User: The target is an AfsR/SARP family transcriptional regulator from Actinomycetes, possibly just one domain of it: MAAGPAPPTVRVEVLGPLRLLVDGAPVDVPGPKRRAALALLALAEGRIVTLDRLVDALWPSEVPESGRQALHNHVSRLRAHLGPAAARLETRHDGYRLALGDDELDVAQARASLATARATARR

The starting minibinder is: SSLSREEGVEALYSGRARATVAEDGSVILIYKDDDGNVQSYRFNGERWVPSSMSPEKARRYYDLQIQ

Predicted starting complex, target first:
Amino acid sequence: MAAGPAPPTVRVEVLGPLRLLVDGAPVDVPGPKRRAALALLALAEGRIVTLDRLVDALWPSEVPESGRQALHNHVSRLRAHLGPAAARLETRHDGYRLALGDDELDVAQARASLATARATARR
Amino acid sequence: SSLSREEGVEALYSGRARATVAEDGSVILIYKDDDGNVQSYRFNGERWVPSSMSPEKARRYYDLQIQ
Repeated sequence: MAAGPAPPTVRVEVLGPLRLLVDGAPVDVPGPKRRAALALLALAEGRIVTLDRLVDALWPSEVPESGRQALHNHVSRLRAHLGPAAARLETRHDGYRLALGDDELDVAQARASLATARATARR
Repeated sequence: SSLSREEGVEALYSGRARATVAEDGSVILIYKDDDGNVQSYRFNGERWVPSSMSPEKARRYYDLQIQ
């Protein structure tokens, strides 16, 4: 791990239109399948999403023979969109993961706020 | 017919709903009702409202997201 400037910030919003922010700036992610891949990776909250699951979600009716290569290309483009934060999107032997903390994903923040509100209401 | 933001988030994290993404990149919840039929909802910024996804497509996404 290099010691250097502050790590880039990342945020993904999946409640409403999909948004990707890097260092606070919105980044365009063109294409519905690429956006779907980003959203699925974000919804996994740092868990590995297998190649088979990603391919099946992006091509739910029939997976083209080039489906795995098309997925790898979408991931490569997602890394380009992440720019300085590209390391957050990790290749693993069985798939990909997007490293996000709870404060970096709007739906995870909503879950945490809901848990707090329920605990308070019980009192 | 709509769900509050909290109801949809709770359904997702409790496992009663599955998530997929619409063509415009928005999250779609696929919620299974008591009769086993799937319903799809889109978050409009305030509430989860019925989406325009066909029941057949919603069922396909639900079956792919189980596990």

Where does it sit?

Advisor: On a largely nonpolar patch edged with charged residues. Binder helix 1 lies against target V107, A110, R111 and L114, with binder E10 forming a salt bridge to target R118. The binder's strands cover target V14, L15, A36 and A39, and its helix 2 reaches target D56 and P60. All structures and binding changes described here are predictions, not measurements.

User: What does E10D/L12G/E23N do?

Advisor: Predicted affinity decreases sharply, and no reliable pose emerges. In binder helix 1, aspartate shortens the side chain that reached target R118, while glycine removes a leucine that grazed target L43 and V107 and may weaken the helix. Binder loop residue E23 only brushed target P32. The three effects cannot be separated.

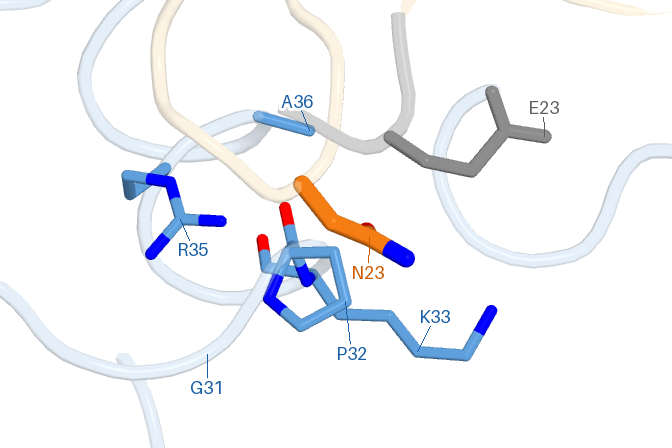
E23N laid onto the earlier pose near target P32, K33 and R35, with the old side chain gray, the new one orange and target residues blue. These views use one predicted model apiece and draw its polar contacts as dashes; the description keeps to bonds found in a majority of the models.

User: And S26F, in strand 2?

Advisor: Predicted affinity is essentially unchanged. The serine had no lasting contact, whereas phenylalanine rests on target G16 and P17. The pose shifts, bringing binder F43 onto target G16 but taking binder V21 off target A39, so the effects may cancel. The starting sequence remains the working design.

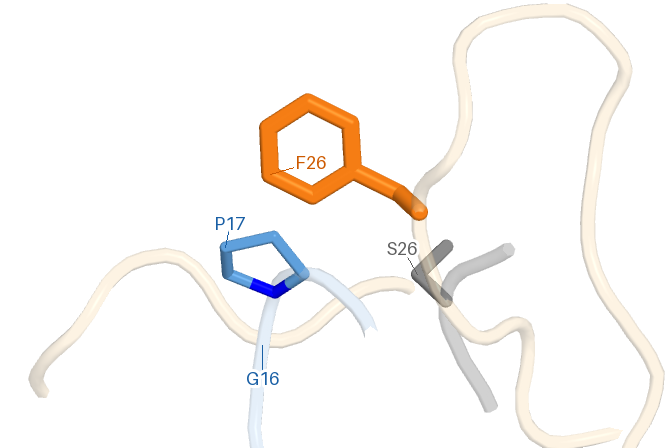
S26F beside target G16 and P17.

User: What about Y62W, in helix 2?

Advisor: There is no real predicted gain or loss, and it is not kept. Neither ring makes steady contact with the target, which probably explains why the extra bulk matters so little.

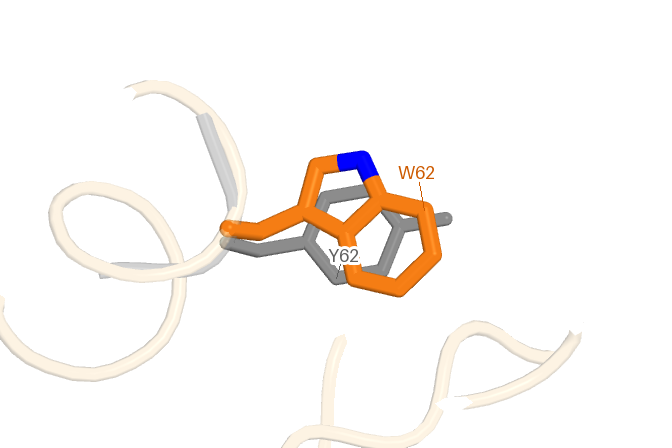
Y62W, with the old binder laid onto the new pose and no target residue close enough to draw.

User: How does G25Q fare?

Advisor: It is predicted to diminish binding, and the pose becomes uncertain. The binder's glycine, in strand 2, lay just within reach of target R35. Glutamine may crowd that spot, or the backbone may need a shape that glycine adopts more easily.

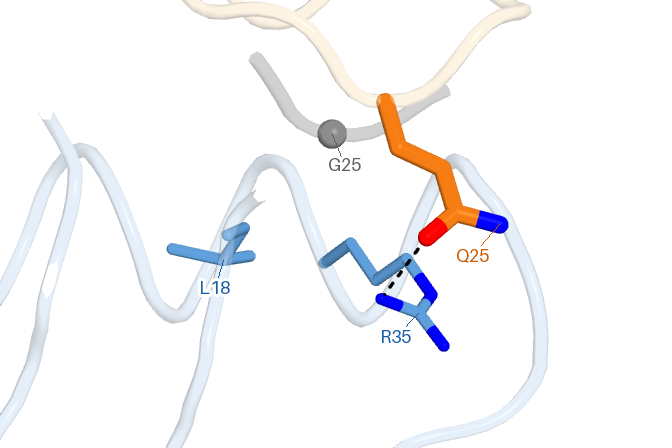
G25Q near target L18 and R35.

User: What comes of V21W/F43L/L64V?

Advisor: A large predicted loss, with no dependable pose. Binder V21 in strand 1 sat on target A36 and A39, where tryptophan may be too big. The other changes shrink binder side chains that covered target L15 from strand 3 and target D56 from helix 2. Any of them could contribute.

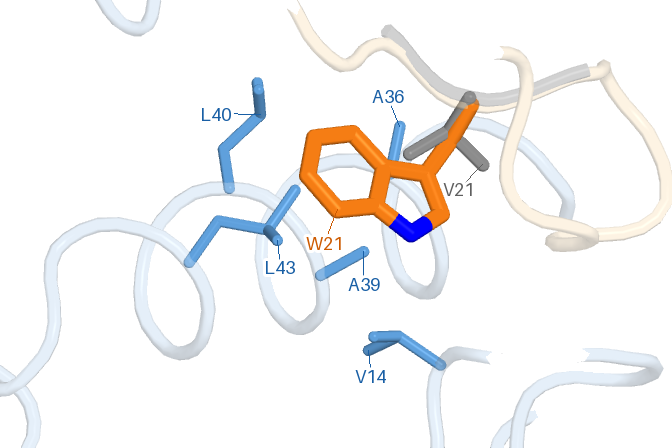
V21W laid onto the earlier pose, near target A36, A39, L40 and L43.

User: And A19L/S26T/Q65A?

Advisor: Predicted affinity increases, and this becomes the working design. In binder strand 1, A19 scarcely reached target L40 and L43, but leucine settles against L43, plausibly filling nonpolar space. In the binder's tail, Q65 only skimmed target R53, whereas A65 makes a backbone hydrogen bond to it. Binder T26, like the serine, has no steady contact.

Elsewhere, binder F43 picks up target G16 and binder I66 picks up target L40, while binder Y13 stops packing against target E45. No single change can be given the credit.

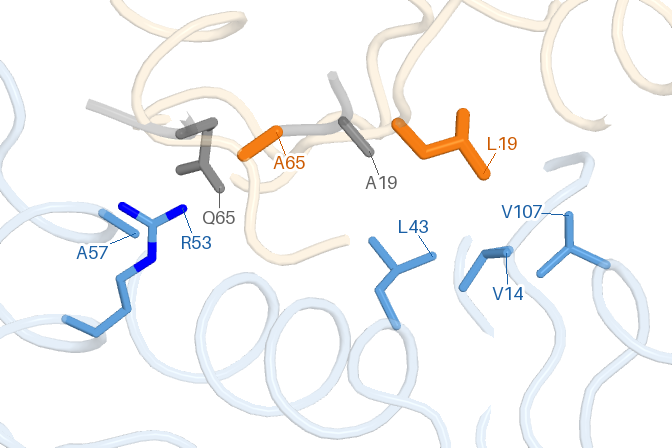
A19L and Q65A among target L43, R53, A57 and V107.

User: What happens with L12I/G25E/L64K?

Advisor: Together they are predicted to diminish binding greatly, leaving no trustworthy pose. Binder L12 lightly touched target V107, and branched isoleucine is less suited to a helix. Glutamate replaces the glycine near target P32 and R35, which may repeat the difficulty seen with glutamine. Lysine replaces a leucine that lay on target D56 and P60, and puts positive charge near target R53.

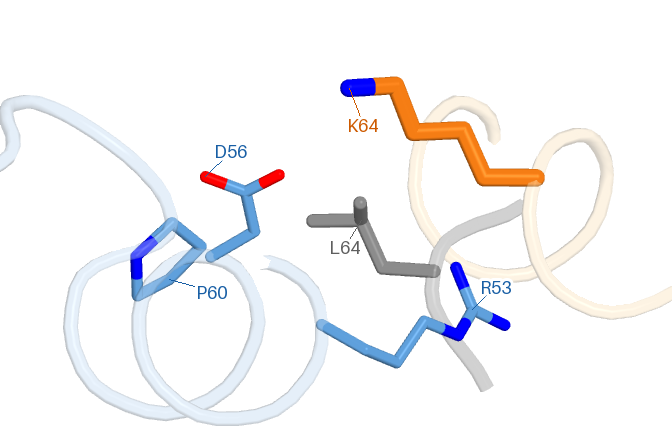
L64K laid onto the earlier pose beside target R53, D56 and P60.

User: What does G8V do, in helix 1?

Advisor: It brings a large predicted gain and joins the working design. Glycine had no steady contact, and valine only grazes target L15, but the surroundings adjust. Binder R5 now lies on target L15, binder W48 adds target G16, and binder F43 gives up target L15 while gaining P17.

The valine's own contact seems too light to explain the effect. It may firm up the helix or its packing within the binder, seating these neighbors better on the target loop.

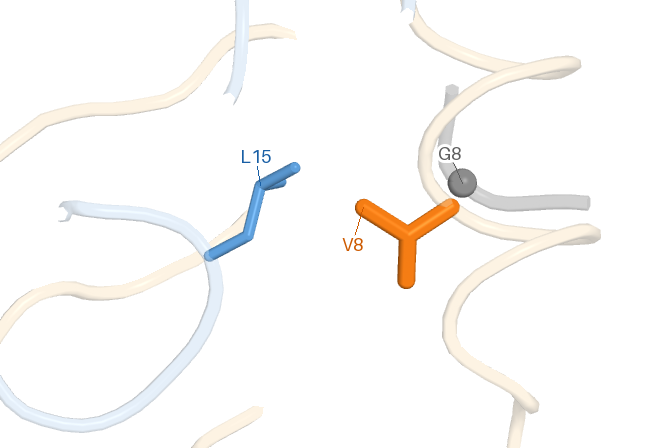
G8V next to target L15.

User: And L64D?

Advisor: Predicted affinity stays about level, so leucine is retained. Aspartate keeps the backbone hydrogen bond to target R53 but gives up packing on target D56 and P60. Binder R60 also leaves target P60 and binder W48 leaves target G16, while binder I66 gains target V49. These lost contacts may be dispensable, or a negative charge near target R53 may compensate.

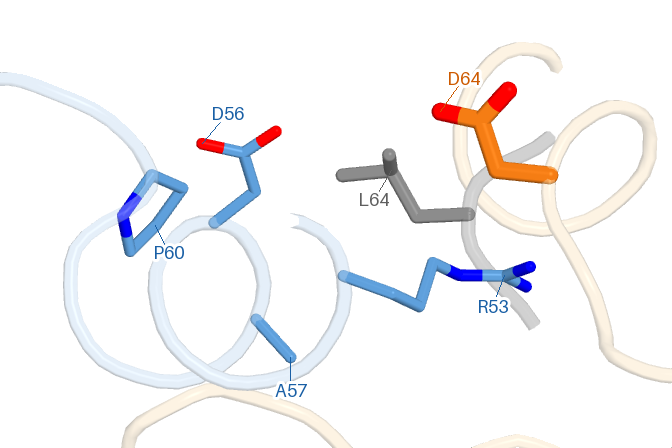
L64D with target R53, D56, A57 and P60.

User: What about E10Y/Y13T/D24I?

Advisor: This design is predicted to diminish binding. In helix 1 of the working design, Y13 spreads across target R111, L114, A115 and R118, whereas threonine reaches only L114. Binder E10, which now packs on target L114, becomes a tyrosine that just brushes L114 and R118. Binder loop position 24 skims target P32 either way.

Binder R60 and L64 also lose contacts with target P60 and D56, respectively. Losing the broad ring at 13 is a plausible cause, though it is not isolated.

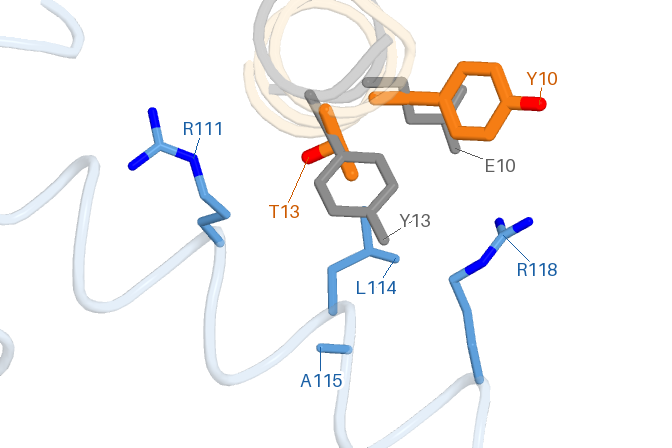
Y13T and E10Y against target R111, L114, A115 and R118.

User: How does E10Y/V21T/Y61D turn out?

Advisor: Predicted affinity decreases steeply. Here binder Y10 keeps the packing on target L114. Binder T21 holds target A39 but loses A36, and brings a hydroxyl into a nonpolar spot. In binder helix 2, aspartate loses the tyrosine's contact with target P60, while R60 and L64 slip off target P60 and D56, respectively. Rings pack well against proline, so weaker nonpolar contact at both 21 and 61 could explain the result.

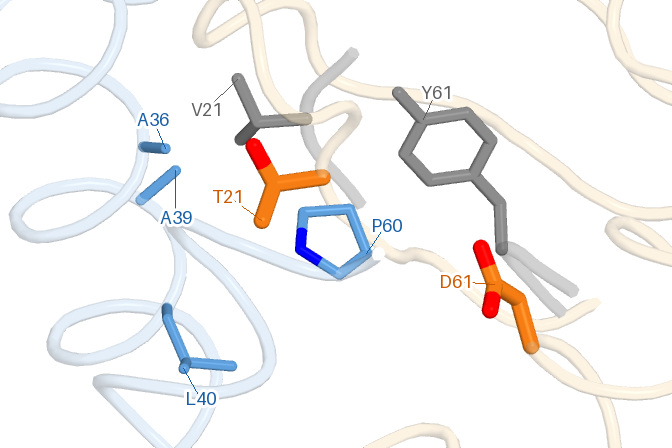
V21T and Y61D with target A36, A39, L40 and P60.

User: And G25V/R60N/L64K?

Advisor: The result is a predicted loss. Binder V25 packs on target P32 and A36, which glycine did not, but binder V21, V27 and W48 lose target A39, V14 and G16, respectively. The valine may be nudging the sheet away.

In binder helix 2, asparagine loses the arginine's packing and hydrogen bond to the backbone of target P60, and K64 keeps only its backbone bond to target R53. L64D shed similar contacts with little effect, so those alone may not explain the outcome.

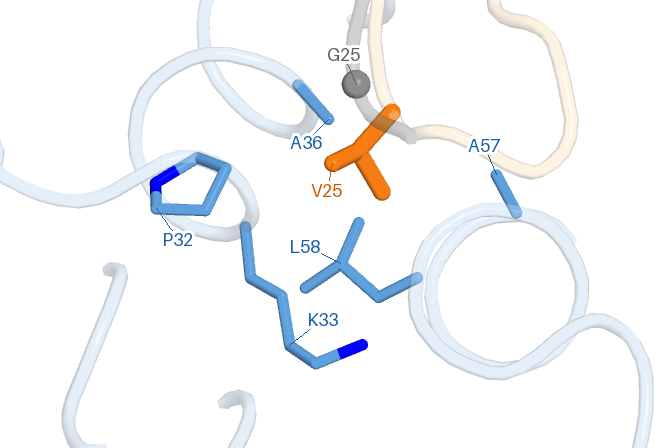
G25V near target P32, K33 and A36, with the old binder laid onto the new pose.

User: What does L19F/V21P/D63W do?

Advisor: Predicted affinity decreases, despite wider contact from binder strand 1. F19 adds target V14 and L15 to the leucine's L43 and V107, and P21 adds target L40 to A36 and A39. In binder helix 2, tryptophan loses the aspartate's faint contact with target R53. Binder W48 and R60 come off target G16 and P60, respectively.

The contacts do not clearly explain this. Proline lacks a backbone NH and could disturb the strand, or phenylalanine could be too bulky.

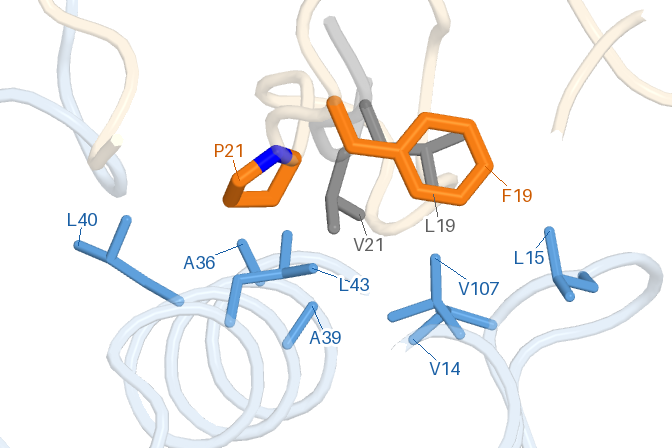
L19F and V21P among target V14, L15, A36, A39, L40, L43 and V107.

User: What about L19A/E23R/Y61W?

Advisor: There is a heavy predicted loss, and the pose is unresolved. Alanine removes the binder leucine's reach to target L43 and V107. Binder E23 and Y61 both rest on target P60 in the working design, so reversing one's charge and enlarging the other's ring could also upset that edge.

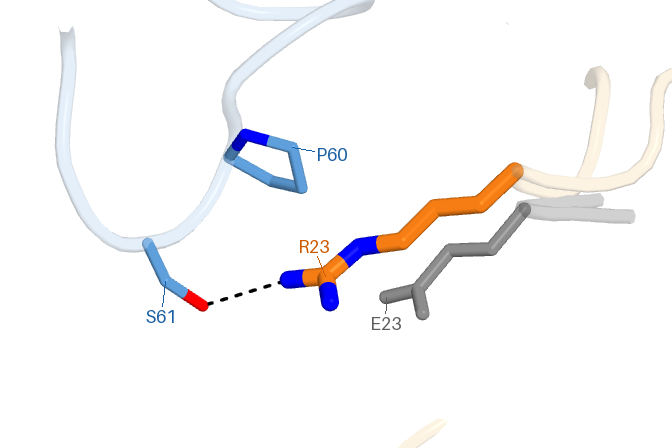
E23R near target P60 and S61.

User: And V8L/W48L/I66V?

Advisor: These changes are predicted to diminish binding severely, with no credible pose. Binder position 8 grows beside target L15, while strand 4 loses the tryptophan that covered target L15 and G16. In the binder's tail, valine shortens an isoleucine nestled among target L40, L43, A44 and R53. Even conservative nonpolar swaps may spoil a close fit, though the responsible change is unknown.

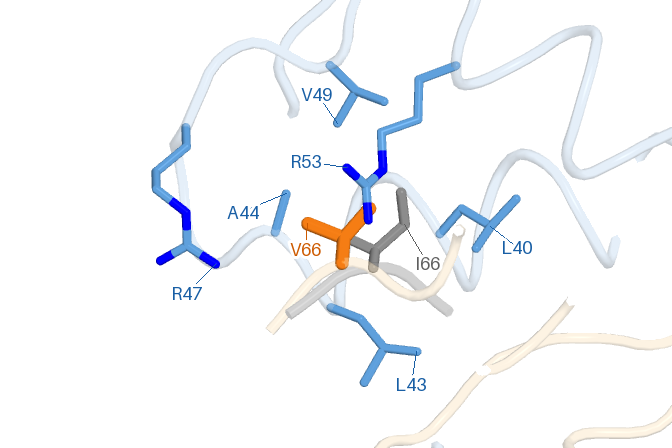
I66V amid target L40, L43, A44, R47, V49 and R53.

User: What does R5F do, in helix 1?

Advisor: Predicted affinity decreases markedly, and no pose can be assigned with confidence. The binder's arginine lay against target L15. Its flexible chain can offer nonpolar contact while leaving its charge exposed, possibly near target D106, which a rigid ring cannot imitate. That explanation remains an inference.

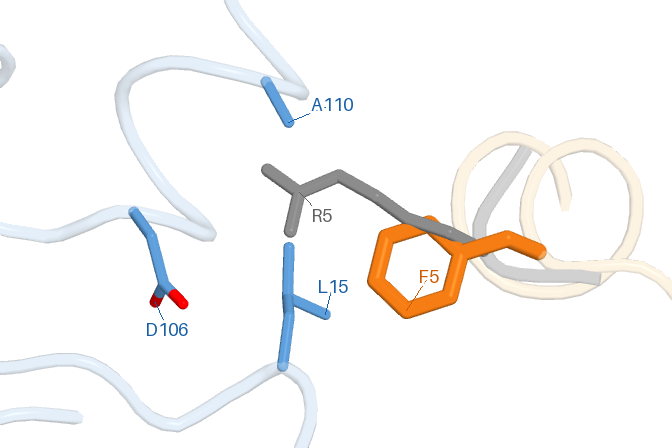
R5F laid onto the earlier pose near target L15, D106 and A110.

User: Which design is best overall?

Advisor: The one carrying G8V/A19L/S26T/Q65A, which has a confidently modelled interface and a large predicted gain over the start: SSLSREEVVEALYSGRARLTVAEDGTVILIYKDDDGNVQSYRFNGERWVPSSMSPEKARRYYDLAIQ

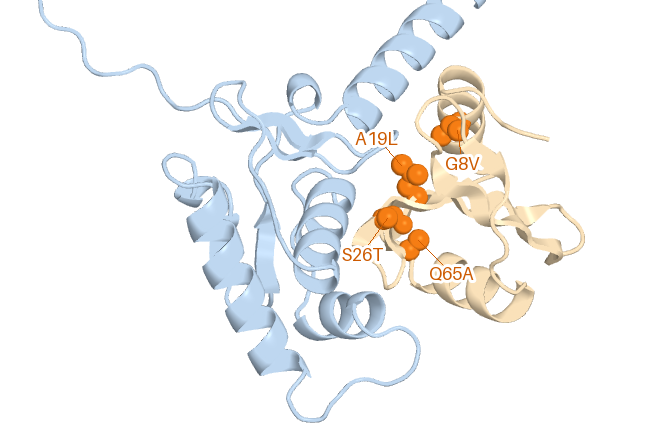
The whole final complex, with the target pale blue, the binder pale orange and side chains that differ from the start as orange spheres.

User: So what does this target want from a binder?

Advisor: The predictions favor well-fitted nonpolar contact. Around target L15, G16 and P17, that means binder V8 with flexible R5 and aromatic F43 and W48. Binder V9 and the broad ring of Y13 cover the helix bearing target L114. Medium-sized aliphatic side chains at binder 19, 21 and 66 suit target A36, A39, L40 and L43. Binder Y61 rests on target P60, and the backbone of binder 64, 65 and 67 hydrogen-bonds to target R53 and R47.

Single changes support valine at binder 8 and argue against phenylalanine at 5 or glutamine at 25, where every design replacing glycine has lower predicted affinity. Binder 26, 62 and 64 tolerate some substitution. Less certainly, since these changes come in groups, the predictions disfavor shrinking binder 13, 19, 48 or 66, putting a bulky, polar or proline residue at 21, and placing lysine at 64.